# Side-chain replacements in a minibinder against a GIY-YIG domain protein

The target is a bacterial GIY-YIG domain-containing protein.

Target sequence: MDKWSVYLVRCSDDSLYTGIALDVERRLEEHREGKRGAKYLRGRSPLELVMSREVGDKGLALKVEIRVKKLSRKAKENLVREPAGLDELVLSCQSAPN

Starting minibinder: SVEEAREAFEEIAELLKEAIDDFDYEFMLNSGALILEYMKSSNPTVASEADKFLDVEMEAVKNADLDDEEFEEVRKELLEKIEERREKYLNQ

Modelled complex:
């Protein structure tokens, strides 16, 4: 079973973009090429991958993506320094056992 | 659970405002897909609320003030994908 990753990209305007992908390096290349990349990222090159971490299935990765998008800039920068911090968000997105 | 679904929908609603302003198509497509996952819930209350919230998301996308003609094509594609997936759900 393929695992989806959550990633952060630093844009040319110093903003941080959150996304998910099965293959983060391939997805980042798509963003840089512009053809299949996210429209949000057009005109914000160069793009730098600053955090990437495997999460799980797509549904879980989507829930984690939402939580990361809501984080303050400071909290996102903390994930850049310590990607393992994402694991707390992953656990919170997995329902209590039931 | 109903509480988990409602919390998720509130979070999506907050982020949708920013996503529209930023033309974050990928987020809008992903959030729509998440709502549709809740529509598949065996809990009929969760499924019903997800269906209602999908209407809210689609309406927000329809009414967004996008001043980029290229993004108008993306808006149309997004709405068609969401509607197509909803129709498949309702026919199951």
């Amino acid at each position: 079973m393929d695992k989806w990753s959550v990633y952060l990209v630093r844009c040319s305007d110093d903003s941080l973009y959150t996304g998910i992908a099965l293959d983060v390096e391939r997805r980042l290349e798509e963003h840089r090429e512009g053809k299949r990349g996210a429209k949000y990222l057009r005109g914000r090159s160069p793009l730098e991958l600053v955090m990437s971490r495997e999460v799980g299935d797509k549904g879980l990765a989507l829930k984690v993506e939402i939580r990361v998008k809501k984080l303050s800039r400071k909290a996102k920068e903390n994930l850049v320094r310590e990607p393992a911090g994402l694991d707390e968000l992953v656990l919170s997105c997995q329902s209590a056992p039931n | 659970s109903v509480e988990e679904a409602r919390e998720a929908f509130e979070e999506i609603a907050e982020l949708l405002k920013e996503a529209i302003d930023d033309f974050d198509y990928e987020f809008m497509l992903n959030s729509g897909a998440l709502i549709l996952e809740y529509m598949k819930s065996s809990n009929p209350t969760v499924a019903s609320e997800a269906d209602k919230f999908l209407d809210v998301e689609m309406e927000a996308v329809k009414n967004a003030d996008l001043d980029d003609e290229e993004f108008e094509e993306v808006r149309k594609e997004l709405l068609e994908k969401i509607e197509e997936r909803r129709e498949k759900y309702l026919n199951q």

Every structure and binding outcome here is a model's prediction, not a measurement.

## E7→D + D22→E

The first mutant swaps acidic residues in the binder's helix 1. Neither E7 nor D22 has known partners, because the starting design cannot be placed reliably on the target. With E7→D + D22→E, predicted affinity holds about steady. Charge is preserved and the placement remains uncertain. The starting design stays as the parent, the best design so far.

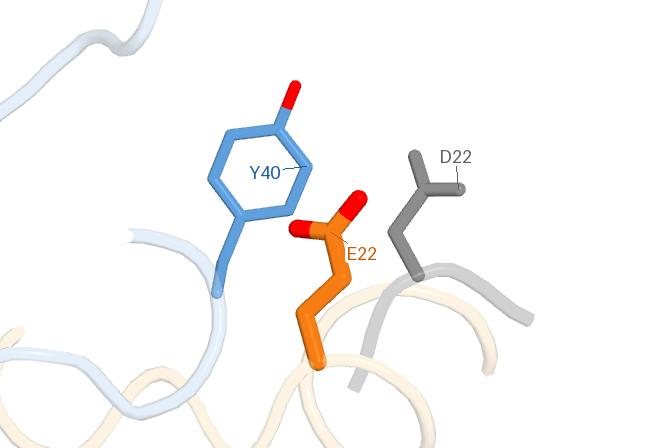
D22→E near target Y40, with the old side chain in gray, the new one in orange and the target in blue. Dashes in these pictures mark polar contacts in a single prediction; the text goes by what most predictions agree on, which may be fewer bonds.

## F27→N

Binder F27, in helix 2 and likewise without established contacts, becomes a small, polar asparagine. Between the parent and this mutant, neither is clearly the better predicted binder. The mutant is not kept, and with both poses uncertain, the tie says little about this position.

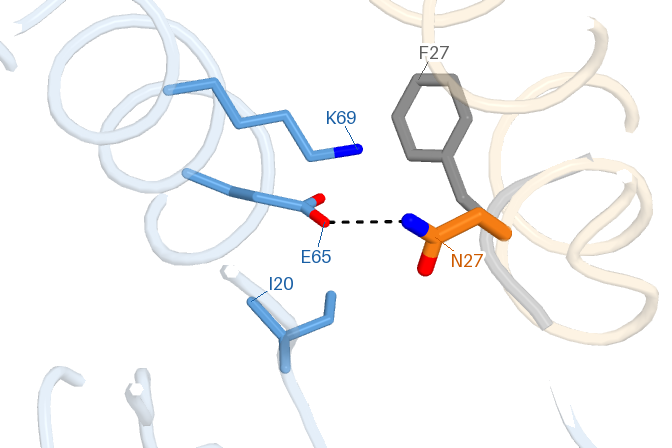
F27→N near target I20, E65 and K69, with the old binder laid onto the new pose.

## E70→N

Binder E70, in helix 4, has no dependable partner in the parent. E70→N leaves the binder about equally good in the prediction. Removing the charge does not settle how the proteins meet, and the parent is unchanged.

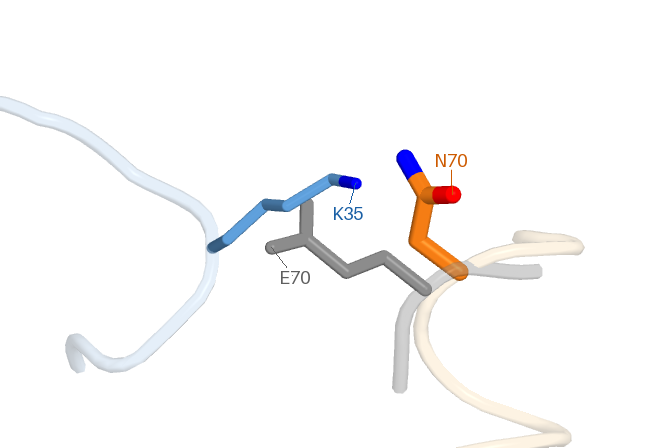
E70→N near target K35, with the old binder laid onto the new pose.

## E26→D

Binder E26, in helix 2, also has no assignable contacts. After E26→D, the binder is expected to gain affinity over the parent.

The model now finds a definite pose, in which D26 forms a salt bridge with R27 on a target helix. Aspartate carries the same charge as glutamate on a side chain one carbon shorter, so the benefit probably comes from reach or reduced flexibility. This mutant becomes the parent.

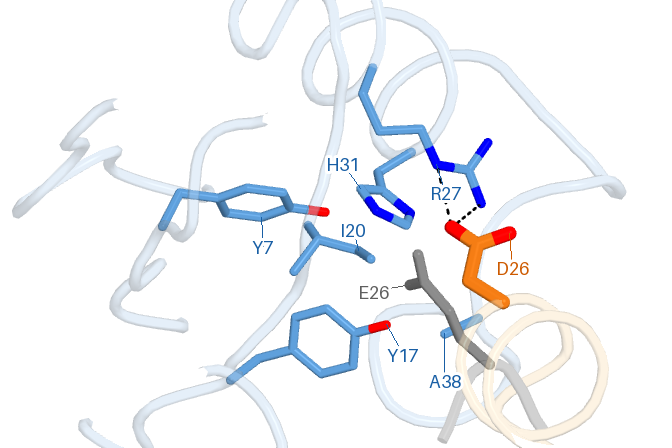
E26→D among target Y7, Y17, I20, R27, H31 and A38.

## D26→Y

Binder D26, the partner of target R27, is changed to tyrosine. The predicted outcome is a decline in binding. The pose becomes uncertain again, plausibly because a large neutral ring cannot replace a compact carboxylate beside the arginine. D26 stays.

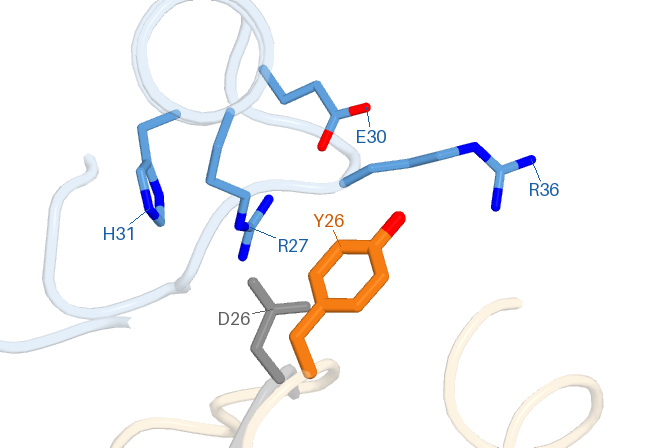
D26→Y near target R27, E30, H31 and R36.

## F27→K + N30→Q

In the parent's helix 2, F27 rests against target I66 and K69, while N30 touches I20 and L62 and hydrogen-bonds to K58. Through F27→K + N30→Q, predicted affinity falls sharply.

The mutant has no reliable placement and is dropped. Lysine may be unwelcome beside target K69, or glutamine may be too long for its site. The paired replacements cannot tell us which matters.

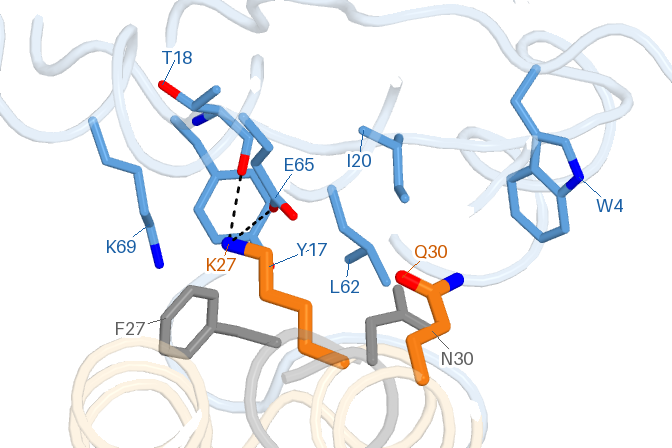
F27→K + N30→Q among target W4, Y17, T18, I20, L62, E65 and K69.

## D22→T + A33→L

Binder D22 lies against target Y40 and makes backbone-to-backbone hydrogen bonds with K39 and Y40. A33, in helix 2, has no consistent contact. Of the parent and this mutant, the better predicted binder is the mutant.

T22 keeps the aspartate's contacts, as is reasonable for bonds that need only the backbone. L33 just brushes target K58, and binder I12 loosens against I66. These shifts do not explain the gain, and neither replacement can claim it alone. Both are carried forward.

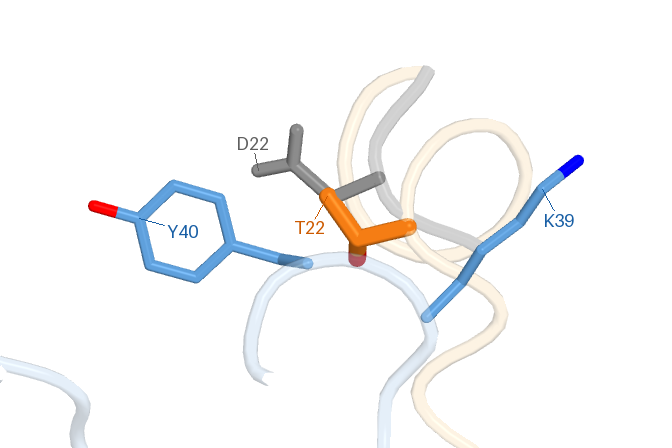
D22→T beside target K39 and Y40.

## I12→A

Binder I12, in helix 1, makes only glancing contact with target I66. I12→A leaves a much weaker predicted binder, whose position on the target is no longer clear. So light a contact hardly accounts for that loss; the isoleucine may also support the binder's own helix packing. It is retained.

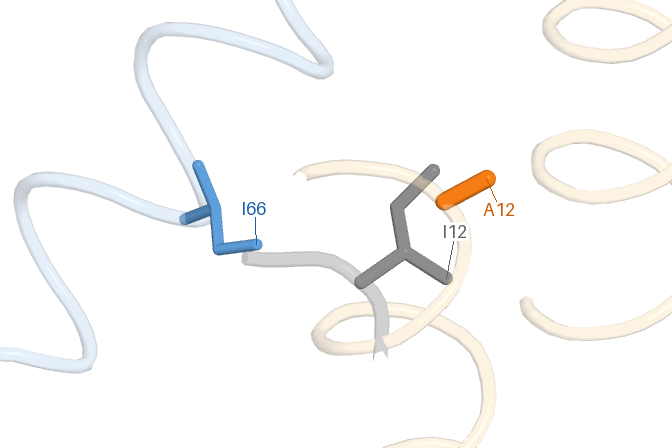
I12→A near target I66.

## L15→R

Binder L15, a turn further along helix 1, sits against target I66 and K69. After L15→R, the model predicts a large loss of affinity and cannot settle on a pose. Arginine brings positive charge to a hydrophobic contact flanked by target lysines, which likely makes it a poor match. The parent keeps L15.

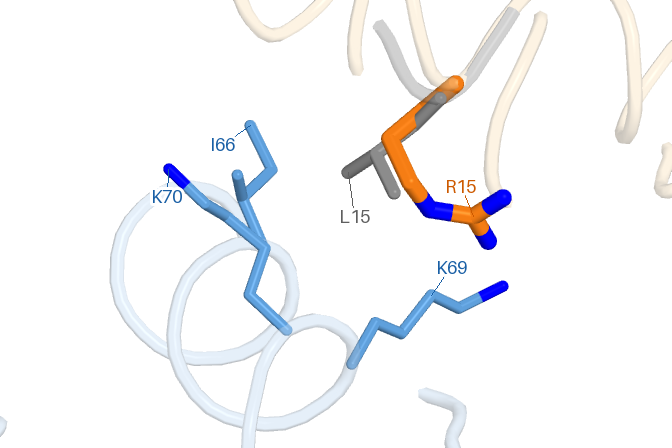
L15→R near target I66, K69 and K70.

## L15→M

The same leucine, nestled against target I66 and K69, now becomes methionine. The result is a decline in predicted binding, milder than with arginine. M15 reaches I66, K69 and also K70, but its flexible, unbranched chain may fill the space less snugly. The mutant is set aside.

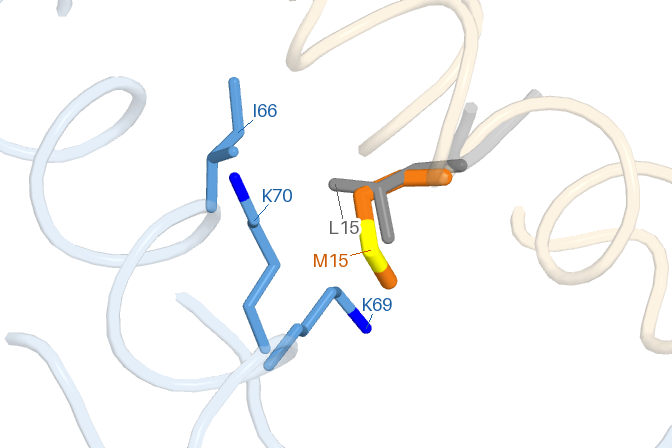
L15→M beside target I66, K69 and K70.

## N30→H

In the current parent, binder N30 contacts target I20, K58 and L62. With N30→H, the modelled affinity rises.

H30 keeps I20 and L62 and trades K58 for E65, which it both touches and hydrogen-bonds to. Nearby, binder L33 settles against L62. Histidine seems suited to this mixed site, offering a flat ring to the hydrophobic residues and a polar nitrogen to the glutamate. H30 joins the parent.

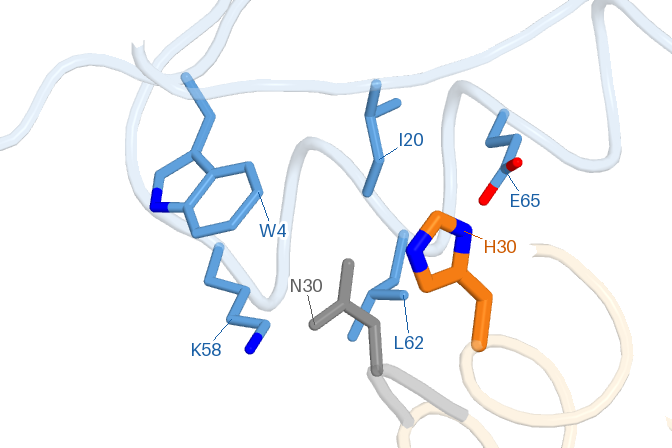
N30→H among target W4, I20, K58, L62 and E65.

## E4→L

Binder E4, near the start of helix 1, leans on A96 in the target's C-terminal tail. Of the two designs, the E4→L mutant is predicted to bind better.

L4 only grazes A96, but hydrogen bonds involving the backbone now link binder E37 and S41 to target N98. The gain may therefore be indirect, through a repositioned tail, although chain ends are often mobile and this reading is tentative. The mutant is the new parent.

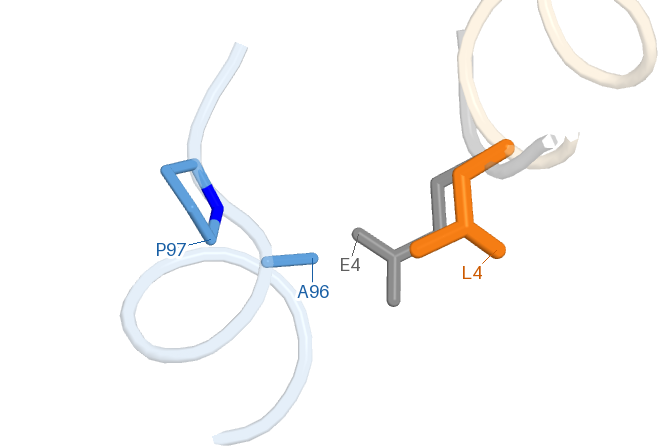
E4→L near target A96 and P97.

## A8→F

Binder A8, in helix 1, has no regular contact with the target. A8→F leaves the binder weaker in the prediction.

The ring reaches target K63, I66 and R67. Binder F71 also meets R42, and T22 gains a backbone bond to Y40. However, helix 2 gives up the contacts of Y25 with target K39, F27 with E65 and L33 with L62. The added bulk appears to shift the binder at that helix's expense, and A8 stays.

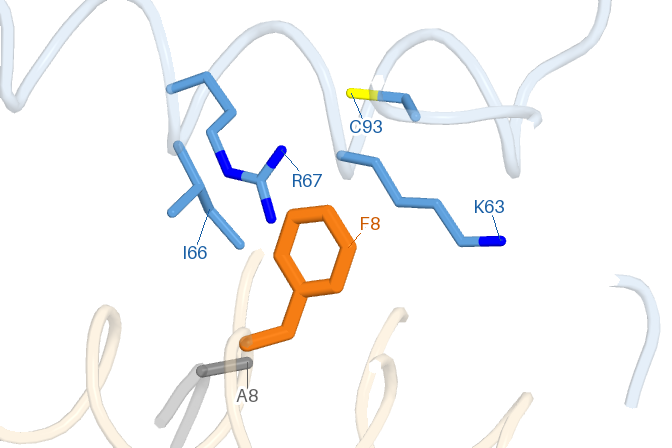
A8→F near target K63, I66, R67 and C93.

## D26→A

Binder D26 still forms its salt bridge with target R27. After D26→A, affinity is expected to drop far below the parent's.

A26 only skims target Y17 and R27, and binder L33 loses L62. Alongside the glutamate and tyrosine results, this suggests that the site needs both negative charge and short reach. The aspartate is kept.

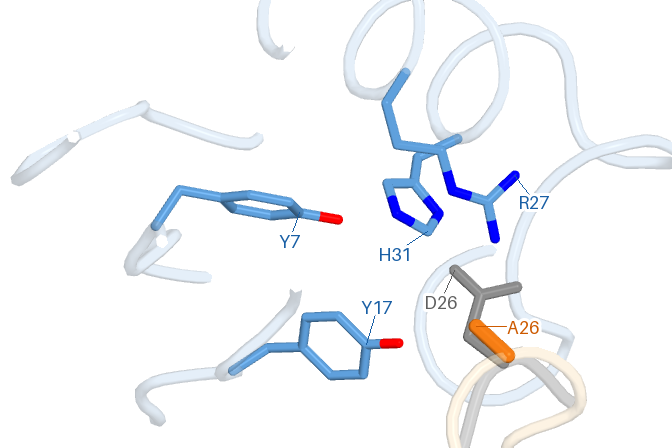
D26→A near target Y7, Y17, R27 and H31.

## L34→Y

Binder L34, in helix 2, lies across target L62, K63 and I66. It is changed to tyrosine, and predicted binding declines steeply.

Y34 touches the same residues, but binder E37 and S41 lose their hydrogen bonds to target N98. The larger ring probably fits this patch poorly and disturbs the end of helix 2. L34 remains.

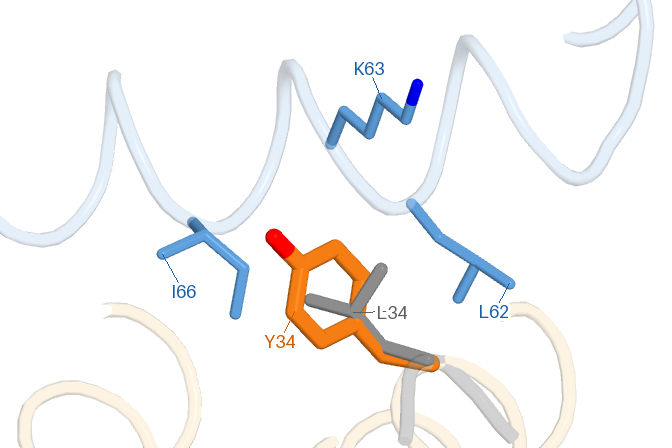
L34→Y against target L62, K63 and I66.

## E11→P + D68→E

Binder E11, in helix 1, forms a salt bridge with target R67, and D68, in a loop, forms one with K39. Through E11→P + D68→E, predicted affinity falls a long way.

P11 touches target I66 but cannot pair with R67. E68 switches to R42, while binder D67 takes over K39. Binder L4 gains contact with P97 and T22 a backbone bond to Y40, but Y25 leaves K39, F27 leaves E65, and H30 loses its hydrogen bond. A helix-disrupting proline is a natural suspect, though it is not tested alone. Neither replacement is kept.

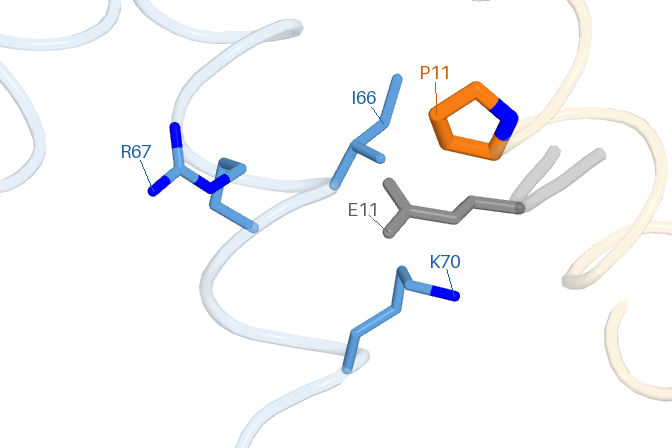
E11→P near target I66, R67 and K70.

## D24→S

Binder D24, in the loop before helix 2, touches and hydrogen-bonds to target Y17 and forms a salt bridge with K69. Of the parent and the D24→S mutant, the parent is by far the better predicted binder, and it stays.

The mutant's pose is unresolved. Serine can hydrogen-bond, but it is shorter and uncharged, so it probably cannot hold the tyrosine and lysine together.

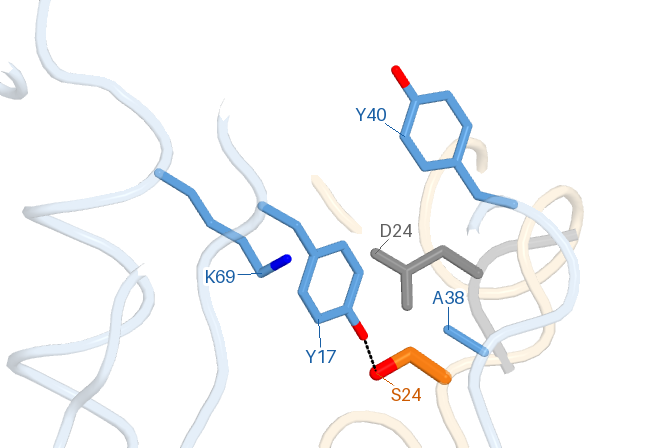
D24→S near target Y17, A38, Y40 and K69.

## L15→V

Binder L15 contacts target I66, K69 and K70 in this parent. L15→V leaves a far weaker binder in the model, and is not adopted.

V15 touches the same residues, so the contacts alone do not explain the loss. Valine is shorter and less comfortable in a helix. With arginine and methionine also faring worse, leucine's particular shape seems to matter.

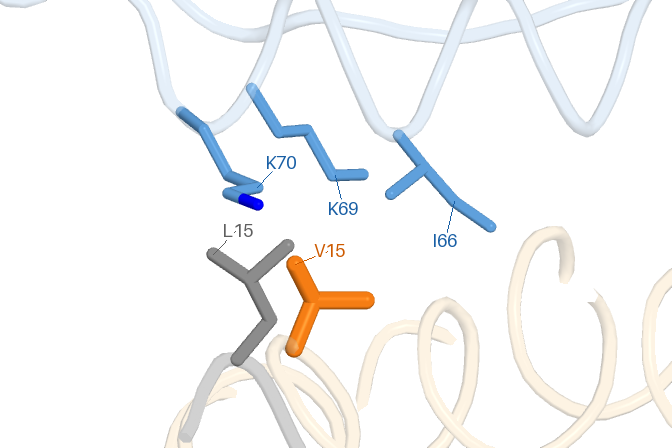
L15→V beside target I66, K69 and K70.

## The resulting design

The best design carries E4→L + D22→T + E26→D + N30→H + A33→L. It is predicted to bind far better than the starting design, with a confidently modelled interface.

Final sequence: SVELAREAFEEIAELLKEAIDTFDYDFMLHSGLLILEYMKSSNPTVASEADKFLDVEMEAVKNADLDDEEFEEVRKELLEKIEERREKYLNQ

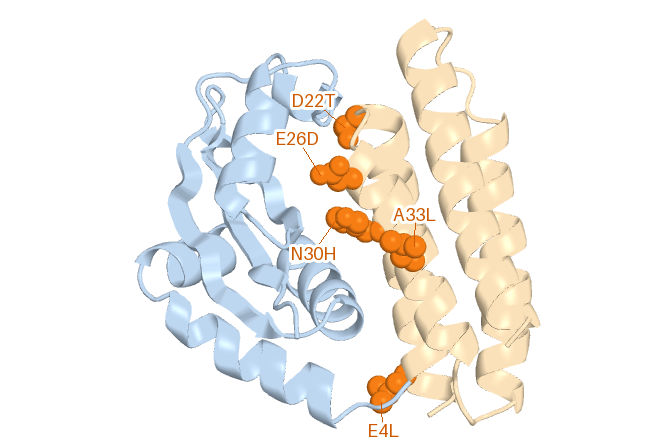
The final complex, with the target in pale blue, the binder in pale orange and side chains that differ from the start as orange spheres.

## What this target wants from a binder

The predictions favor well-fitted hydrophobic side chains along the target helix bearing L62 and I66. Binder I12, L15, F27, L33 and L34 cover this helix, with the best support for isoleucine at 12 and leucine at 15 and 34. Histidine at 30 suits the border where target I20 and L62 meet E65.

Around that patch, the predictions favor acids facing the target's basic residues. The strongest cases are aspartate at binder 24, for target Y17 and K69, and aspartate at 26, for R27. Binder E11, E14, D68 and E70 pair with target R67, K70, K39 and R42 respectively, although their individual value is not established.

At the edges, the backbone of binder F23 bonds with target K39 and Y40, while E37, Y38 and S41 meet N98, an arrangement that leucine at 4 may help. Binder R85 lies near target K58, a like-charge pairing that remains untested.

The predictions argue against bulky rings at binder positions 8, 26 and 34, smaller side chains at 12 and 15, positive charge at 15, and removing the charge at 24 or 26. Proline at 11 and lysine at 27 are suspect only as members of pairs. Overall, the model favors a close fit that preserves the surrounding interface over simply touching more of the target.